# Shaping a minibinder against a large polyvalent protein-associated domain

The target is a large polyvalent protein-associated domain-containing protein, or possibly a single domain of it. The site is a set of strands and adjoining loops, where aromatic and aliphatic side chains mix with polar and acidic ones.

Target sequence: MKKWVENKELYGAVVHTLVFGHHGEDPEVIVALFRDSEGDWFTTSNVLNTYWDLLTGKEVCEHDAKMMVEEMVYDHFADEKRYYEEICEEFDNAGGE

Starting minibinder, 66 residues long: MIVEKKGDAVVLRKDPRGRANGVLFRIDGKNFALVWHKRKAYFFEIEAPEEELEEKAVEVVEEVLQ

In silico complex, binder last:
């Protein structure tokens, strides 16, 4: 189950983390999202390979910033899924002969 | 520990082919480390002189990864 969790332990600022709950396992932190004092949004994720990267050159609200991050995460895993599906297809011979 | 600068952030890796284990970054004049270990992220404020920040960040990452 995916959810956003606020973490207020950094410099009095709120760090938003996108967390995936796996059945029977500890939640996995996928992305950290932060808004600086100038209103710019930054991402840090060792999954997306972003390290305090500016999310956009435009000021956007918290909801929109989160939706942008979710789309980035979805695209990343959709690409990985396609890659592994292609590998599995090599083992699923076209039936028959 | 491999230390790589990317813009204003410093990325820390044990394995050059792997995902980063940590990142040192600055928010509003203060320095922080985010460390990934076993699917979790840990946040730390780093209070050290500018010339010691990278060494301190490496120490934090190594301590978490133990």

All the structures and binding effects here are computed, not measured, and may be mistaken. Each step edits the binder's parent sequence, meaning the best design up to that point, and is judged against it.

## The binder's strands and the loop after strand 3

The first edit is F43→L, on strand 5. The starting design has no reliable placement on the target, so the phenylalanine has no contacts we can trust. Computed binding goes down, and F43 stays. Leucine is smaller and lacks the ring, but without a dependable model of either complex the cause is unclear.

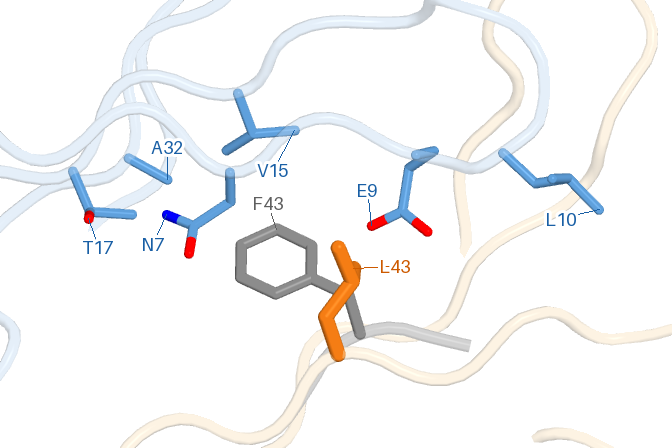
F43→L near target L10, V15, T17 and A32, with the old side chain gray, the new one orange and target residues blue. The close-ups each come from a single predicted structure, whose polar contacts are dashed; the text counts only contacts that most of the models share.

K6→A removes a long, charged side chain from strand 1, again with no known partner. Predicted affinity is essentially unchanged. The binder's placement remains uncertain, and the parent sequence keeps its lysine.

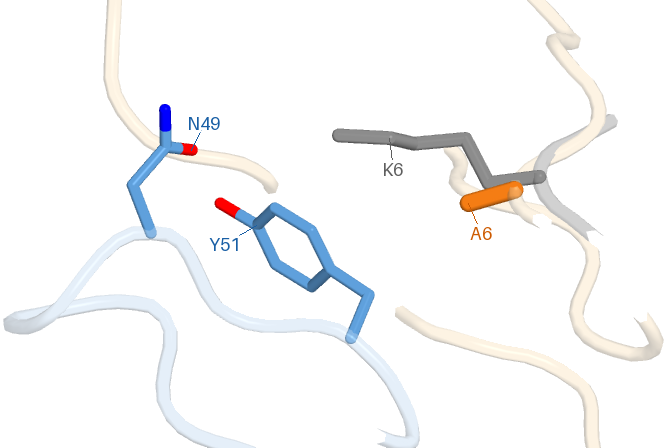
K6→A, with target N49 and Y51.

On strand 3, I27→L moves the branch point of a side chain whose contacts are likewise undefined. This is predicted to improve binding and is carried forward. The binder now docks convincingly, with L27 against target D36 and W52. Since the two residues are equally large and similarly hydrophobic, shape is the likely difference: branching farther from the backbone may fit the tryptophan better.

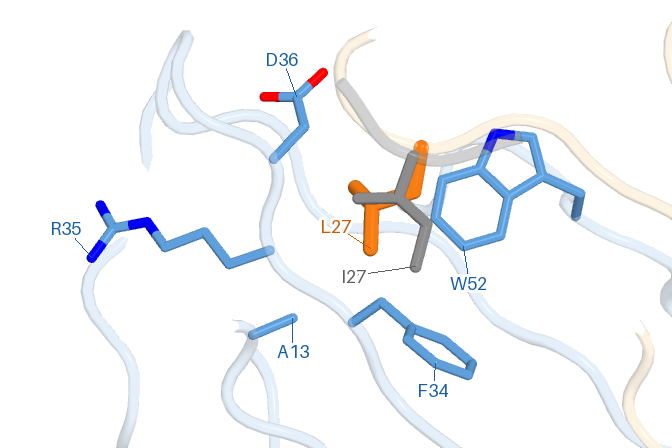
I27→L, with target F34, D36 and W52.

D28→Y alters the adjoining loop. The aspartate lies against target D36 and S37, close to the like charge of the former and hydrogen-bonded to the backbone and side chain of the latter. Tyrosine comes out behind in the prediction and is dropped. The complex is no longer well defined, which suggests that those hydrogen bonds are worth more than relief from the repulsion.

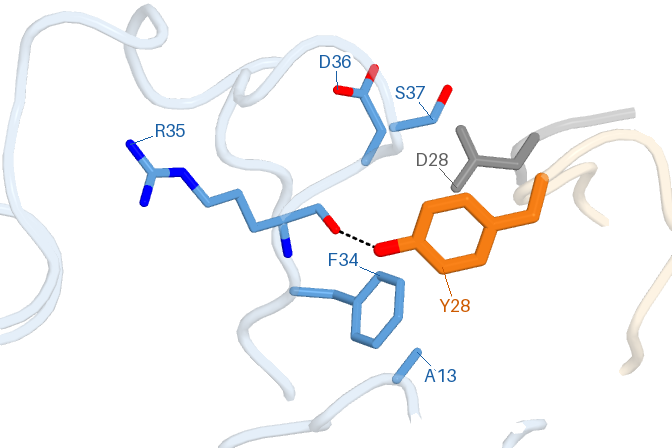
D28→Y, with target R35, D36 and S37.

## Around target N46 and Y51

R19→F replaces a loop arginine that rests on target N46 and V47. Predicted affinity decreases, so the arginine stays. Phenylalanine still meets target N46 but misses V47. Binder K6 gains a hydrogen bond to the backbone of target N49, while binder A9 leaves target Y51 and binder W36 leaves target S45 and N46. A rigid ring may follow this surface less well than a long, flexible chain.

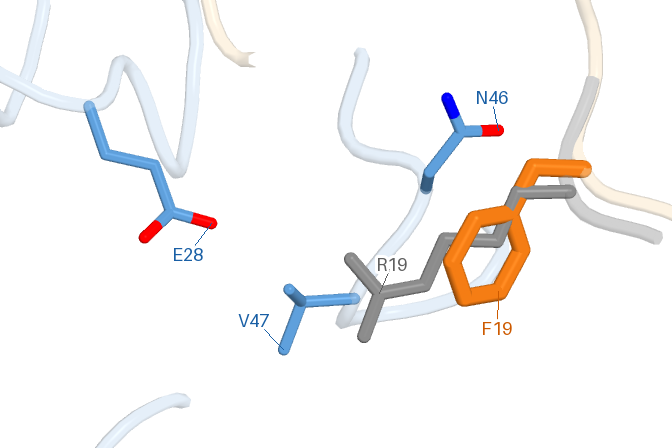
R19→F, with target E28, N46 and V47.

R19→G removes that same side chain from target N46 and V47 altogether. The edit is predicted to impair binding and is set aside. No reliable docking remains. Glycine offers nothing to pack with and may loosen the loop, so both replacements point to a role for arginine's reach.

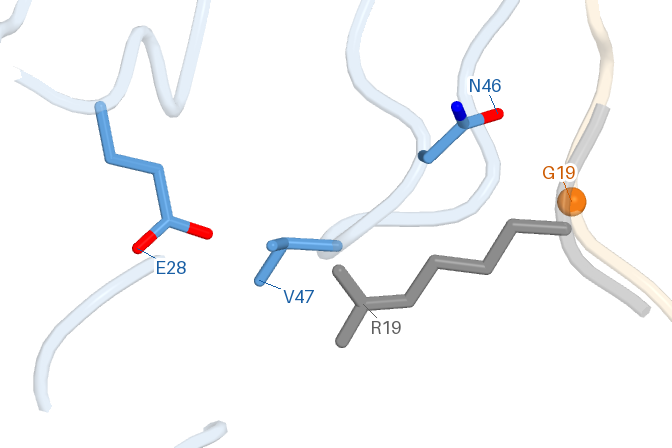
R19→G beside target E28, N46 and V47.

Back on strand 3, V23→A trims a valine that contacts target Y51. Computed binding goes down sharply, and the parent sequence stands. With alanine the binder has no settled position, probably because the valine's methyl groups supply important hydrophobic cover for the tyrosine ring.

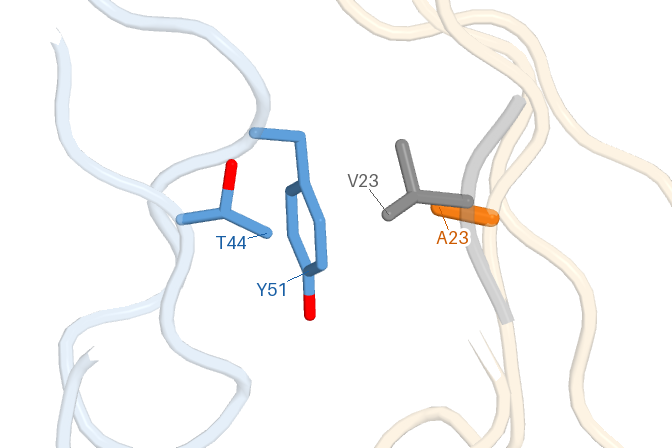
V23→A, with target T44 and Y51.

## The target's aromatics: Y11, Y51 and W52

E45→L changes a strand 5 glutamate that makes no consistent contact with the target. Predicted affinity increases greatly, and leucine joins the parent sequence. L45 lies against target Y11, and binder K30 gains a hydrogen bond to that tyrosine's backbone. A nonpolar side chain can presumably cover the ring without the cost of stripping water from a carboxylate.

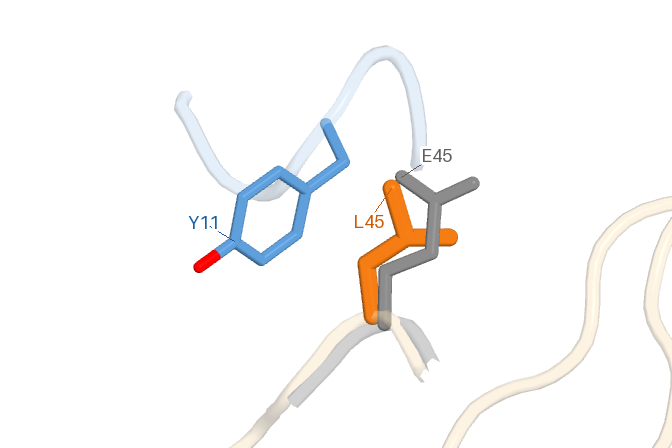
E45→L, with target Y11.

L27→A shortens the strand 3 leucine that sits against target D36 and W52. The prediction puts it far behind, and L27 is retained. The binder shifts, bringing A27 to target F34. Binder D28 leaves target D36 and the S37 backbone for target A13, binder D8 meets target W52, and binder R19 hydrogen-bonds to the backbone of target N46. These new contacts do not compensate; the leucine's size and shape seem to hold the binder in register.

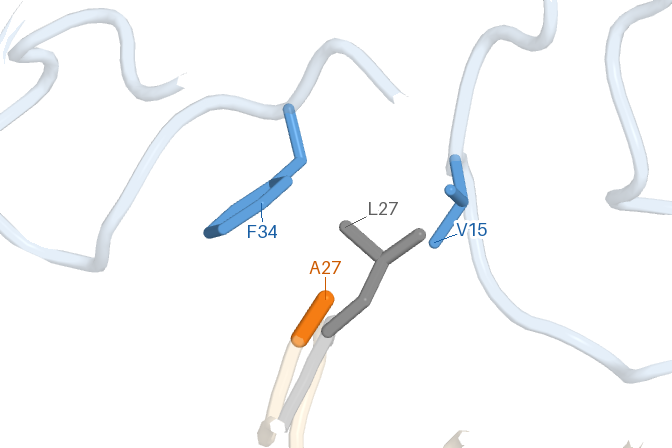
L27→A, with the old binder laid onto the new pose and target V15 and F34 drawn.

The next step is A9→I/L45→Y. Binder A9, on strand 2, touches target Y51, while binder L45 covers target Y11. The pair is predicted to be very damaging, and neither edit is kept. Yet I9 reaches both target Y51 and W52, Y45 still meets target Y11, and binder F32 picks up target A13. The contacts do not explain the loss. Crowding is possible, but it cannot be assigned to either edit.

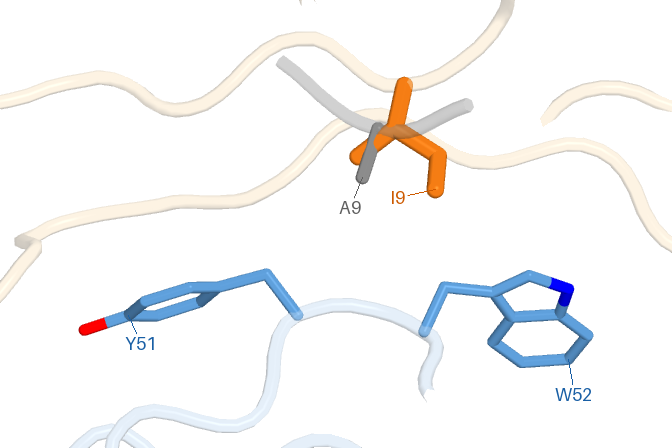
The A9→I edit, with target Y51 and W52.

## The target's acidic loop and strand surface

R39→K concerns a loop arginine that forms a salt bridge with target E25, leans on target E28 and shares a main-chain hydrogen bond with target V29. The swap is predicted to be tolerated, with no real gain, so R39 remains. Lysine preserves the target E28 and V29 contacts but loses the salt bridge, and binder K40 loses its packing and salt bridge with target D26. These charge pairs apparently contribute little, perhaps because water competes for them.

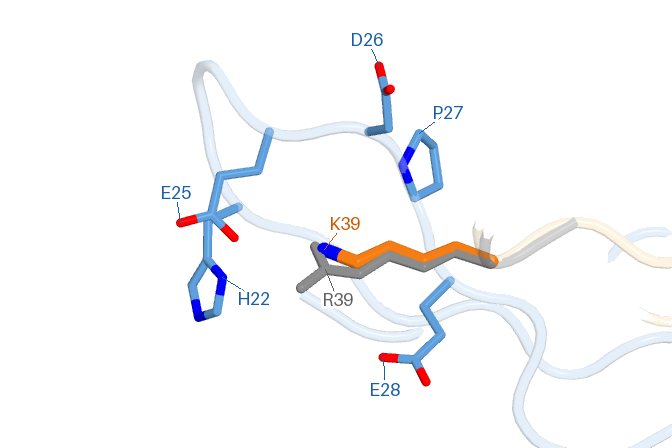
R39→K, with target E25, D26 and E28.

D8→P/L34→Q combines a loop aspartate that has no regular partner with a strand 4 leucine lying on target T44. Computed binding goes up, and both edits enter the parent sequence. Q34 hydrogen-bonds to target T44, while P8 only grazes target W52. Binder F32 gains target L10 and binder F43 gains target A32, although binder K40 gives up its packing and salt bridge with target D26. Glutamine may suit the threonine's hydroxyl, and proline may stiffen its loop, but their contributions cannot be separated.

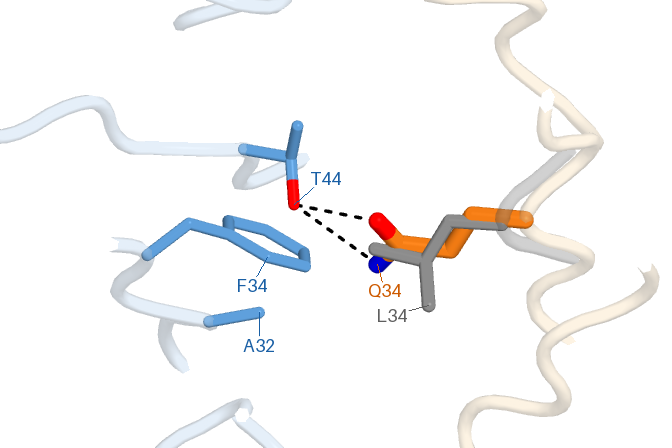
The L34→Q edit, with target A32, F34 and T44.

In F43→I/P49→D, the strand 5 phenylalanine starts out on a hydrophobic patch of target L10, V15, A32 and F34, and the loop proline has no lasting target contact. Predicted affinity holds about level, and the pair is not adopted. I43 covers the same patch except for target A32, and D49 finds no partner. A ring may therefore be dispensable here, although leucine fared worse in the starting design, so shape or the surrounding sequence probably matters.

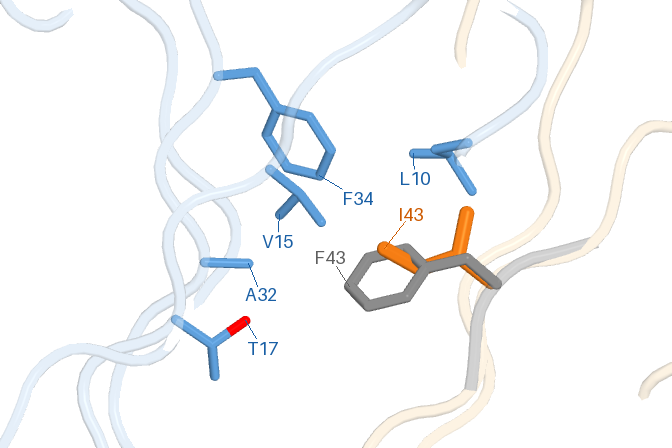
The F43→I edit, with target L10, V15, A32 and F34.

## The surfaces beside target D36 and N46

A20→L enlarges a loop alanine that touches target Y51 and hydrogen-bonds through its backbone to target N46. Predicted affinity decreases steeply, and alanine stays. Leucine still touches target Y51, but the hydrogen bond is gone and binder W36 loses contact with that tyrosine. The branched side chain probably disturbs the close fit of this loop.

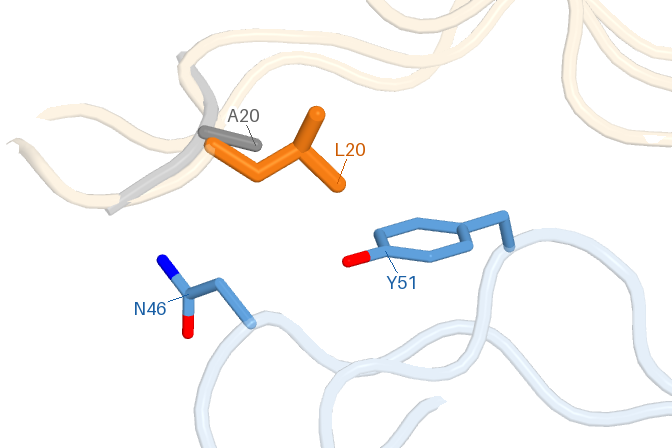
A20→L, with target N46 and Y51.

D28→H returns to the loop aspartate that sits beside target D36 and hydrogen-bonds to target S37. It is predicted to impair binding severely and is discarded. Histidine contacts target A13, D36 and S37 without those hydrogen bonds. Binder K6 gains a salt bridge with target D53 and binder K30 settles against target Y11, but binder V23 leaves target Y51. As with tyrosine, a ring seems a poor substitute for the compact carboxylate.

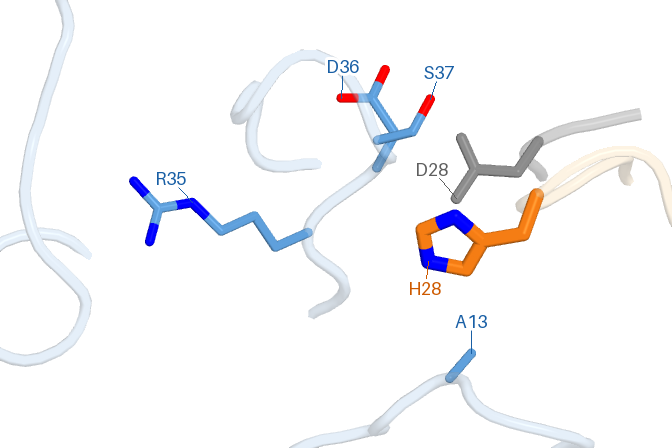
D28→H, with target A13, D36 and S37.

L27→E puts a charge on strand 3 where leucine meets target D36 and W52. Computed binding goes down a long way, leaving the parent sequence unchanged. The binder can no longer be placed with confidence. Glutamate would likely repel the target aspartate and cover the tryptophan poorly; of the residues tried here, only leucine appears to have both the shape and the chemistry.

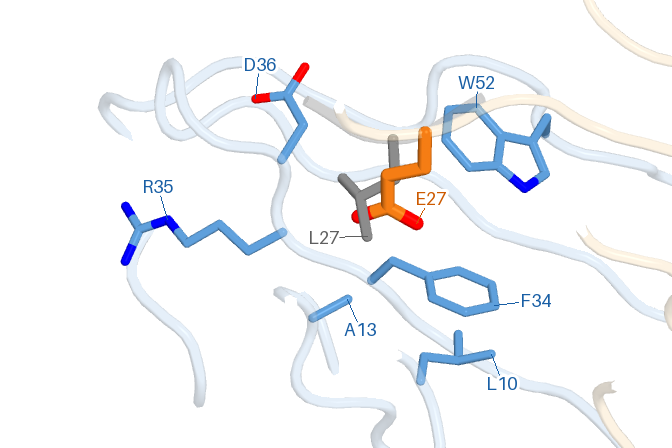
L27→E, with target F34, D36 and W52.

A20→F/R26→L changes the loop alanine at target N46 and Y51, together with a strand 3 arginine that only brushes target W52. This design comes out behind in the prediction and is not kept. F20 retains the backbone hydrogen bond and spreads over target S45, N46, N49 and Y51, while L26 remains marginal. Binder Q34 adds packing against target T44, but binder W36 trades target T44 and Y51 for V29 and I30, and binder A41 loses target V29. Both designs with a larger residue 20 thus separate binder W36 from target Y51. That is a plausible shared cause, though the edit at binder position 26 may also contribute.

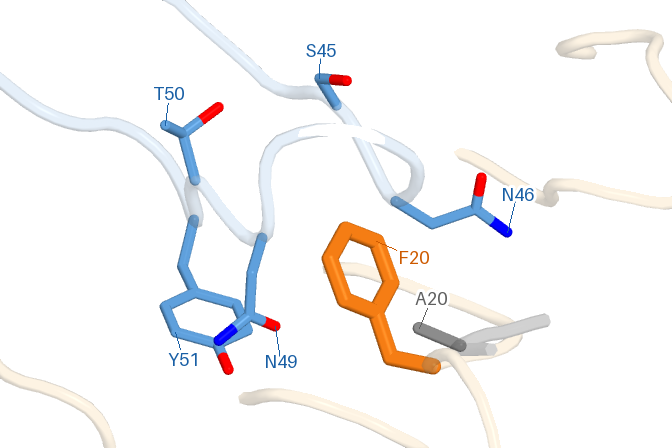
The A20→F edit, with target S45, N46, N49 and Y51.

## The whole interface

The best design carries D8→P/I27→L/L34→Q/E45→L. It comes out far ahead of the start in the prediction, and its interface is modelled with confidence.

Final sequence: MIVEKKGPAVVLRKDPRGRANGVLFRLDGKNFAQVWHKRKAYFFLIEAPEEELEEKAVEVVEEVLQ

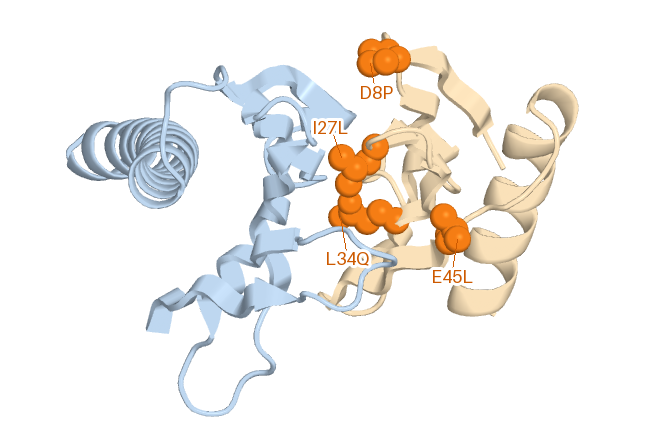
The final complex, with the target pale blue, the binder pale orange and the side chains that differ from the start as orange spheres.

The predictions favor a binder that covers the target's aromatic rings with well-fitted nonpolar side chains. That means leucine at binder position 27 for target W52, leucine at 45 for target Y11, and valine at 23 for target Y51. Binder F25, F32 and W36 extend this surface in the model, though none was edited. Binder position 43 covers the patch around target V15 with phenylalanine, and isoleucine appears acceptable.

Among polar contacts, the predictions favor aspartate at binder position 28, hydrogen-bonded to target S37 despite the neighboring negative charge. Beside target N46 they prefer the binder's long R19 and small A20. Binder Q34, bonded to target T44, is favored in combination with P8. The salt bridges to target E25 and D26 appear dispensable.

The binder edits to avoid, by these predictions, are shrinking position 23 or 27, making 27 acidic, putting a ring at 28, replacing R19 with phenylalanine or glycine, and adding bulk at 20 or at 9 and 45 together. Larger side chains can touch more of this target and still lower computed binding, so preserving the existing fit appears to matter more than adding contacts.